# A nanobody against a HicB antitoxin, mutation by mutation

Our target is a HicB family antitoxin from a type II toxin-antitoxin system of Fructilactobacillus, or possibly one domain of it. The site we are looking at spans strands, helices and loops, and mixes aromatic side chains with polar and charged ones.

Here is the target: MAEKILVYPVILKQEAHDVFVTIPDIDGGYTQGDNVEDAIRMAQDAMGNLLEDVDGKDYPQASNPNDLKLQDDENLVYVAINIDDFKRRYSKTVRTNVTIPKALKEKAKQEHINLSRVLTDALYEVMR

And here is our starting binder, a 117-residue nanobody: EVQLVESGGGLVQPGGSLRLSCAASGGTISGYIIGWFRQAPGKEREFVAAILPSSGSTAYADSVKGRFTISADNSKNTAYLQMNSLKPEDTAVYYCAKDQRGGFYDWGQGTLVTVSS

Predicted starting complex, target first:
């Protein structure tokens, strides 16, 4: 079965300490990253999370970049996601409580690390 | 983990105003994008507005531009949605949520806004 790859234009705006992310074609498509590389990864995650419940033929149509109006401080990049792989890895999440060392939690907070995603990825790696 | 609590919903006449609050505890809102979403009966949840409190950058759905204003007061650890010129089609349960990294989560119970004469 072929896996679905989605590609959307993403607008990046450099702020003083982070990059603001806009995904025009996806309702609620806003996130942030620490820099451009991180912002692209966060855009991919936002696409997956926001499209989690969308049926395979109901995905939003990607805009033509020529129809998007960019401000002078904005850049446009294309971001791709394997939506079937994303749904397989992250759908049907549940809350769980974990205990980690205090210093590690504080550092993760300072670095804006998504603990749930890190835990999920690590569990998949361990269970390989 | 930052917890969010919505308040400020109620019954209002068309053309009226309400201010919704999204108060945070357990951490600061400045590490997140804060978003407002709404869900009318029988409809899917839809995006309303978002703010990045660290920079003040905002975004709005087309259906609310010019009528709603999202803001944040970092000293009160609270985001606000000022809703003006309310219409019956704005009737919904309004939810705030946070996006730490790559998607909004931790939806609260919501606050009901009813716009009717």
């Amino acid at each position: 079965m072929a896996e679905k790859i989605l590609v959307y234009p993403v607008i990046l705006k450099q702020e003083a300490h982070d990059v603001f992310v806009t995904i025009p074609d996806i309702d609620g498509g806003y996130t942030q990253g620490d820099n451009v590389e991180d912002a692209i990864r966060m855009a991919q995650d936002a696409m997956g999370n926001l499209l989690e419940d969308v049926d395979g033929k109901d995905y939003p149509q990607a805009s033509n970049p020529n129809d998007l109006k960019l401000q002078d401080d904005e850049n446009l990049v294309y971001v791709a996601i394997n939506i079937d792989d994303f749904k397989r890895r992250y759908s049907k999440t549940v809350r769980t409580n974990v205990t980690i060392p205090k210093a590690l939690k504080e550092k993760a907070k300072q670095e804006h690390i998504n603990l749930s995603r890190v835990l999920t990825d690590a569990l998949y790696e361990v269970m390989r | 983990e930052v917890q969010l609590v919505e308040s400020g919903g109620g019954l209002v006449q068309p053309g009226g105003s309400l201010r919704l609050s999204c108060a945070a505890s357990g951490g600061t809102i400045s590490g997140y994008i804060i978003g407002w979403f709404r869900q009318a009966p029988g409809k899917e949840r839809e995006f309303v507005a978002a703010i990045l409190p660290s920079s003040g950058s905002t975004a709005y759905a087309d259906s609310v531009k010019g009528r709603f204003t999202i803001s944040a007061d970092n000293s009160k650890n609270t985001a606000y949605l000022q809703m003006n010129s309310l219409k019956p089609e704005d009737t919904a349960v309004y939810y705030c949520a946070k996006d730490q990294r790559g998607g909004f989560y931790d939806w609260g119970q919501g606050t009901l806004v009813t716009v009717s004469s």

We number sequentially along each chain, without an antibody scheme. The target's strands present F20, Y30, T31 and Q32, its helices D38, M42, A46 and N49, and its loops E15, D27, G28 and H112. The nanobody meets this surface with its framework and its binding loops, CDR1, CDR2 and CDR3.

Every structure and every effect on binding here comes from computation, and none from experiment. Each mutation is in the binder, and we compare each variant with the baseline, the best design so far.

## G102Q

We begin in CDR3, replacing G102 with glutamine. The glycine's backbone hydrogen-bonds to the target's T31 and N49, and to the backbone of A46. If G102Q were made, binding would probably be compromised. The variant cannot be placed reliably on the target. With the main chain this close, there is likely little room for a side chain.

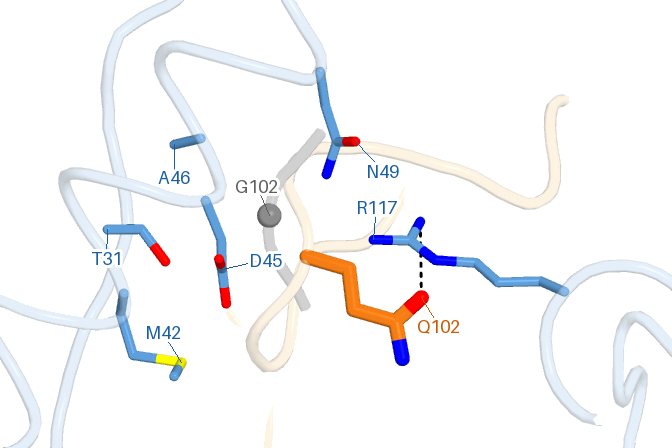
G102Q is shown with the old residue in gray, the new one in orange, and target residues including T31, A46 and N49 in blue. Here and below, any dashes link polar atoms that lie close in one sampled model; the text counts only contacts that most of the models share.

## G103Y

Next door, G103, which only grazes the target's A46 and N49, becomes tyrosine. Carrying G103Y, the nanobody is probably a weaker binder than the baseline. No dependable arrangement of the complex emerges. The ring may be too bulky, or the loop may need a shape that glycine adopts easily.

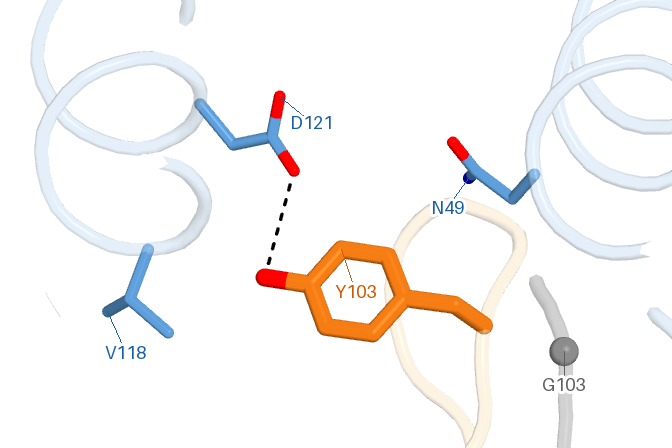
G103Y is shown with target residues N49, V118 and D121.

## Y32F

In CDR1, we take the hydroxyl off Y32, which lightly brushes the target's Q32. Predicted binding after Y32F is about the same. Phenylalanine keeps that faint contact, so the hydroxyl seems to contribute little here.

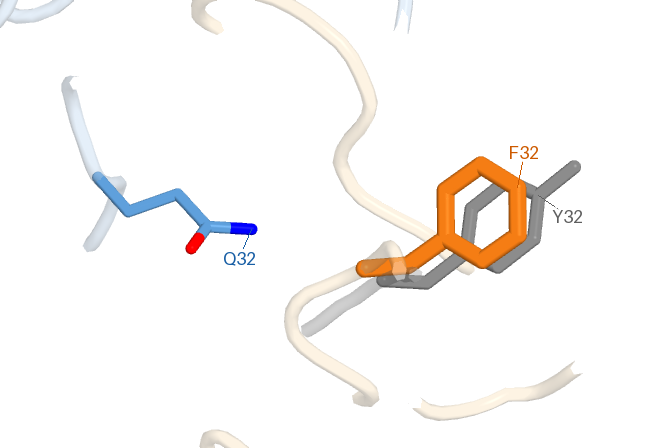
Y32F is shown with target residue Q32.

## D106L

Now leucine replaces D106, a CDR3 residue with no lasting contact with the target. The D106L variant's affinity probably stays level with the baseline. Leucine finds no partner either. Elsewhere, binder R101 now rests against target I113 but also approaches the like-charged target R41, and those effects may offset each other.

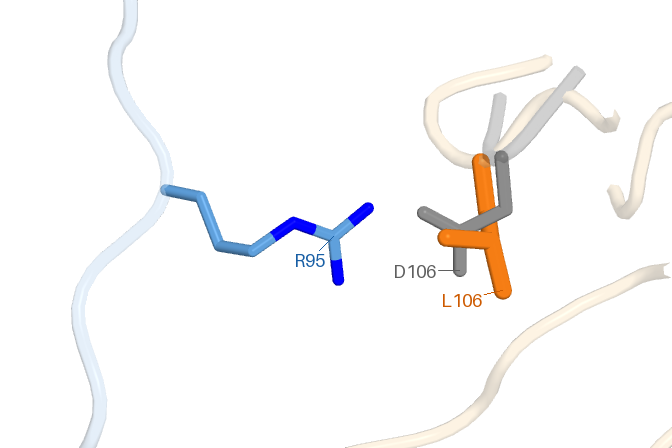
D106L is shown with target residue R95.

## S57G

Over in CDR2, S57 hydrogen-bonds to the target's E15 and lies against F20. Glycine removes its side chain. In the S57G variant, recognition of the target is predicted to be poorer than in the baseline. The binder's placement becomes uncertain, perhaps because a polar contact is gone and the loop is also more flexible.

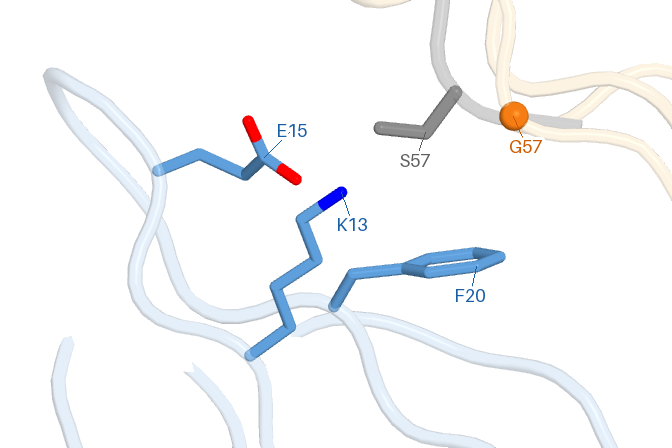
S57G is shown with target residues K13, E15 and F20.

## I33T

CDR1's I33 sits against the target's F20, T31 and Q32, and we exchange it for the smaller, polar threonine. If I33T were made, binding would probably be much as before. Threonine trades that packing for hydrogen bonds to Q32. Binder A50 and L52 pick up target Y30 and Q32 respectively, while binder F47 lets go of target D27. Gains and losses appear to balance.

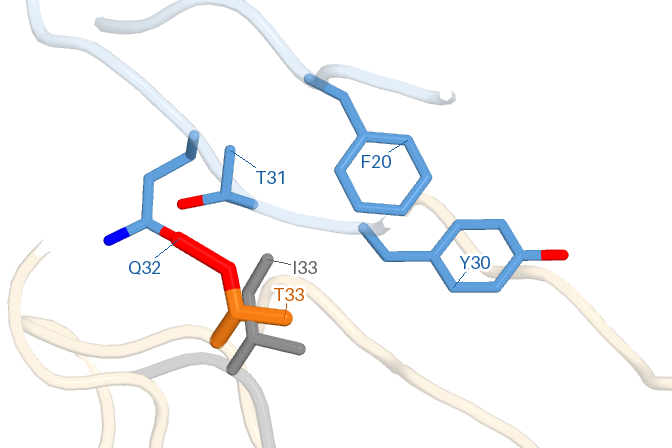
I33T is shown with target residues F20, Y30, T31 and Q32.

## Q100W

Here tryptophan takes the place of Q100 in CDR3, which just skims the target's Q32 and I113. Carrying Q100W, the nanobody probably binds about as well as the baseline. The large ring lies against target H112, I113 and N114, so added contact need not mean better predicted binding.

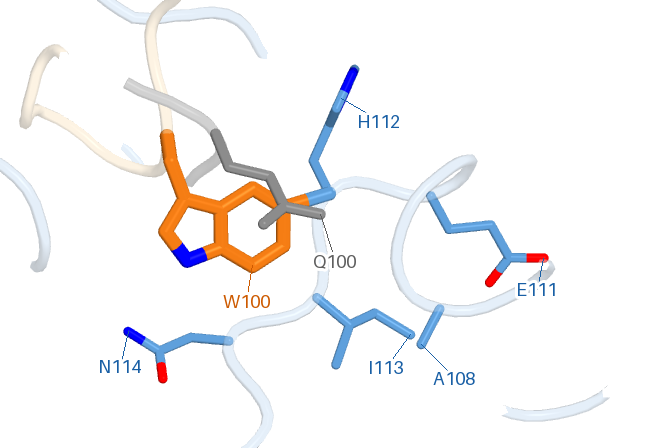
Q100W is shown with target residues including H112, I113 and N114.

## S55D

S55 in CDR2 rests against the target's E15, and aspartate gives it a negative charge. Binding after S55D is expected to be essentially the same. The binder shifts, possibly to separate the acids, leaving D55 in slight contact with target K13. Binder I33 gains target Y30, while binder S57 loses its hydrogen bond to E15. That bond alone may therefore not explain the S57G result.

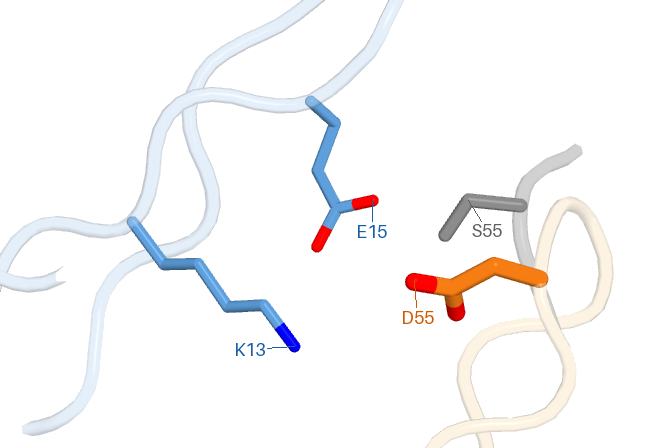
S55D is shown with target residues K13 and E15.

## G31E

We put glutamate at CDR1's G31, which has only glancing contact with the target's Q32 and H112. The G31E variant's affinity probably remains near the baseline's. The new hydrogen bond to Q32 comes from the backbone, which suggests that the acidic side chain adds little.

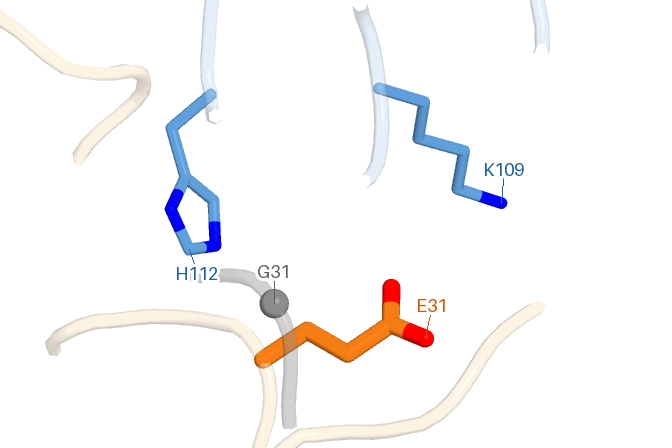
G31E is shown with target residues K109 and H112.

## S57N

We return to S57, with its hydrogen bond to target E15 and its contact with F20, and try asparagine. In the S57N variant, modelled recognition is roughly equal to the baseline's. Asparagine keeps the E15 bond and gives up F20. Taken with glycine, this suggests that a small polar side chain suffices, whether by bonding or by steadying the loop.

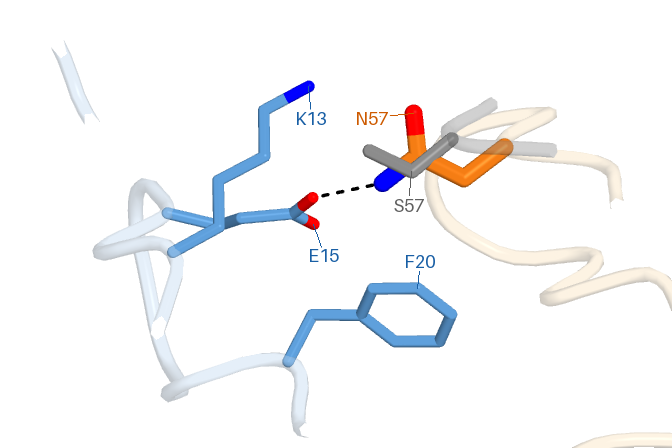
S57N is shown with target residues K13, E15 and F20.

## R101N

R101 in CDR3 forms a salt bridge with the target's D38 and leans on M42 and N114. Asparagine is shorter and neutral. If R101N were made, binding would probably suffer. We get no trustworthy complex to inspect, but losing both charge and reach is a plausible cause.

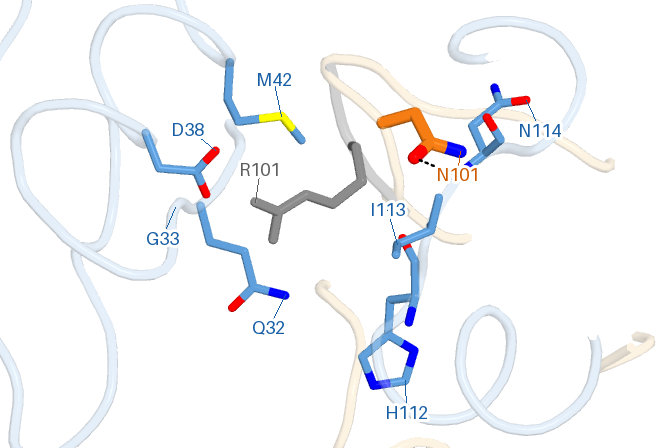
R101N is shown with target residues including D38, M42 and N114.

## R101K

What about lysine at the same position? It keeps the charge that arginine offers to target D38, with a different tip beside M42 and N114. Carrying R101K, the nanobody is probably a weaker binder than the baseline. Again its position is unresolved. Charge alone seems insufficient, and both substitutions point to arginine's length and its flat, hydrogen-bonding guanidinium group.

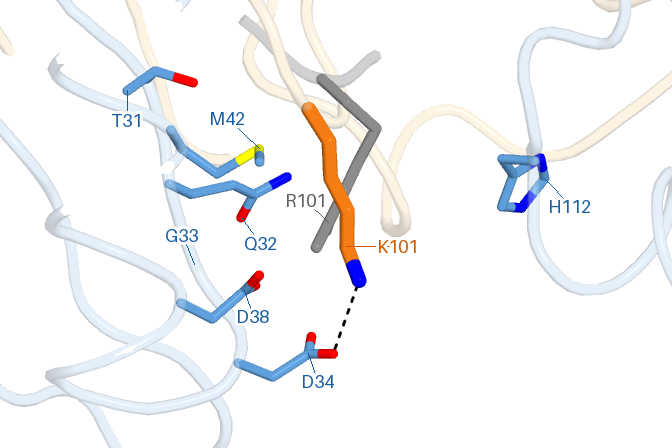
R101K is shown with target residues including D34, D38 and M42.

## D99S

CDR3's D99 hydrogen-bonds to the target's T31, and we shorten it to serine. Computed binding after D99S is about the same. Serine loses the bond and only just reaches target Y30, so that bond looks dispensable. Our baseline is still the starting design.

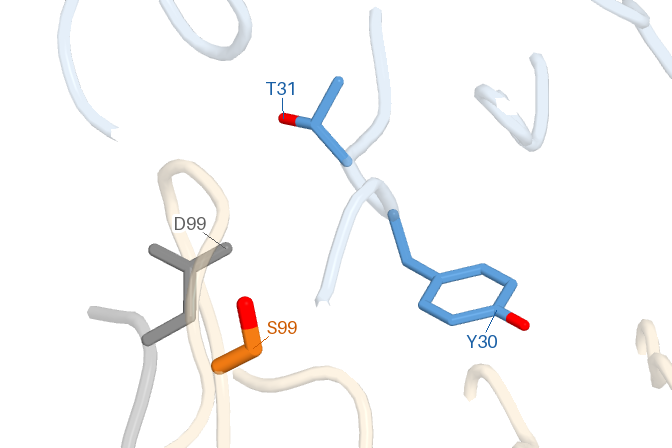
D99S is shown with target residues Y30 and T31.

## F104R

F104 in CDR3 makes marginal contact with the target's G28 and Y30. Arginine swaps its ring for a flexible, positive side chain. The F104R variant's affinity probably rises far above the baseline, and we carry this mutation forward.

The arginine itself merely brushes target N49. The gains are elsewhere: binder I33 adds packing against target Y30 and a backbone hydrogen bond to Q32, and binder R101 also meets Q32. Removing the ring may let the binder seat better, and positive charge may suit this rather acidic site, but we cannot separate those explanations.

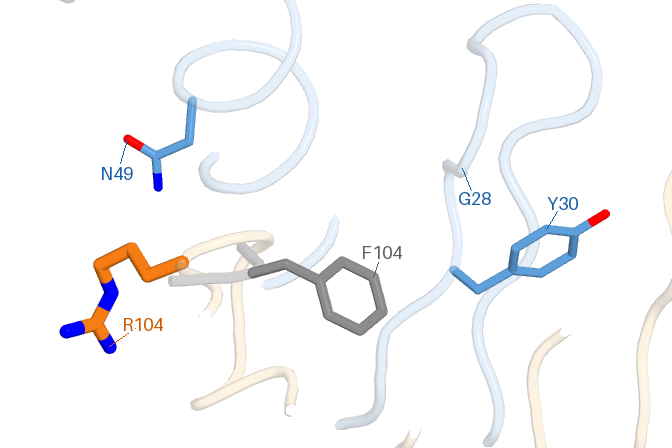
F104R is shown with target residues G28, Y30 and N49.

## Y105R

On that baseline, the neighbouring Y105 becomes arginine. The tyrosine hydrogen-bonds to the backbone of target G28 and lies against L50. In the Y105R variant, predicted recognition is improved over the baseline, so we keep this mutation too.

Arginine bonds to the backbones of target G28 and Y30, and rests against Y30 in place of L50. Its hydrogen-bond donors likely suit those backbone carbonyls. Farther off, binder E1 gains a salt bridge to target K109, binder Y32 meets target H112, and binder F37 gains target Y30 as binder A59 loses it.

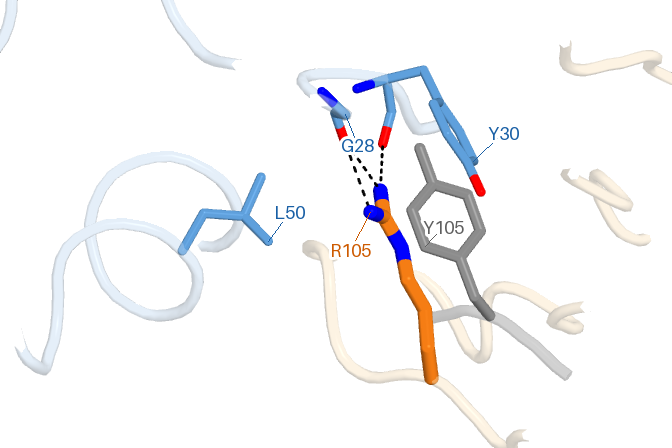
Y105R is shown with target residues G28, Y30 and L50.

## R104F

With R105 in place, we turn R104, in light contact with the target's N49 and N114, back into phenylalanine. If R104F were made, binding would probably be severely compromised, so the baseline keeps its arginine.

The ring settles against target Y30, while binder I33 loses both Y30 and its backbone bond to target Q32. The bridge from binder E1 to target K109 goes too. Those same I33 contacts appeared with F104R, which suggests that phenylalanine competes with I33 around Y30.

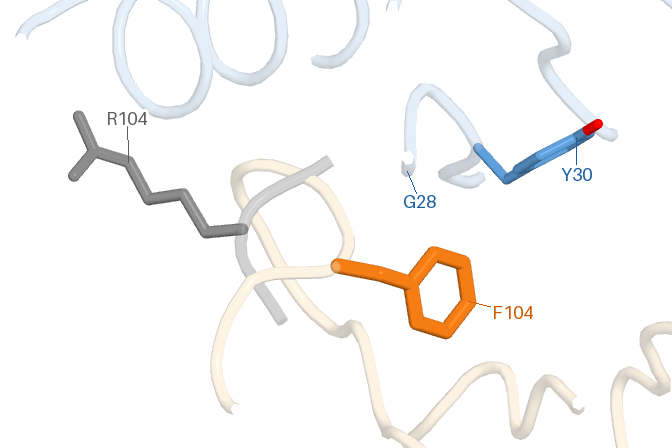
R104F is shown with target residues G28 and Y30, with the old binder laid onto the new pose.

## F104R and Y105R together

The best design overall carries just F104R and Y105R. It is predicted to bind far better than the start, and its interface is modelled with confidence.

Here is its sequence: EVQLVESGGGLVQPGGSLRLSCAASGGTISGYIIGWFRQAPGKEREFVAAILPSSGSTAYADSVKGRFTISADNSKNTAYLQMNSLKPEDTAVYYCAKDQRGGRRDWGQGTLVTVSS

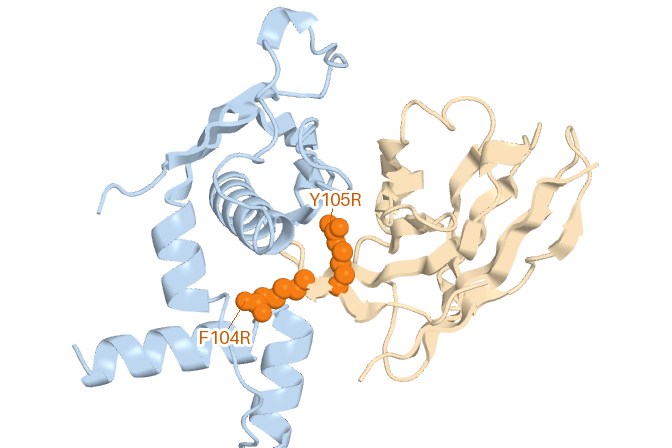
The whole final complex is shown with the target in pale blue, the binder in pale orange, and the side chains from F104R and Y105R as orange spheres.

So what does this target want from a binder? The predictions favor a close fit around its F20, Y30, T31 and Q32. The binder's I33, F37, F47, A50, L52 and A59 supply a largely nonpolar surface there, although threonine can serve at 33. Toward target E15, they favor a small polar residue at binder position 57, either serine or asparagine.

In CDR3, they favor arginine at 101, facing target D34 and D38, and glycines at 102 and 103, where the loop passes target A46 and N49. They also favor arginine at 104, apparently for the contacts it permits elsewhere, and alongside it arginine at 105, bonding to the target's backbone at G28 and Y30.

The mutations tried at binder positions 31, 32, 55, 99, 100 and 106 make little predicted difference. What the predictions steer us away from is bulk at 102 or 103, glycine at 57, phenylalanine at 104, and giving up R101, even for lysine.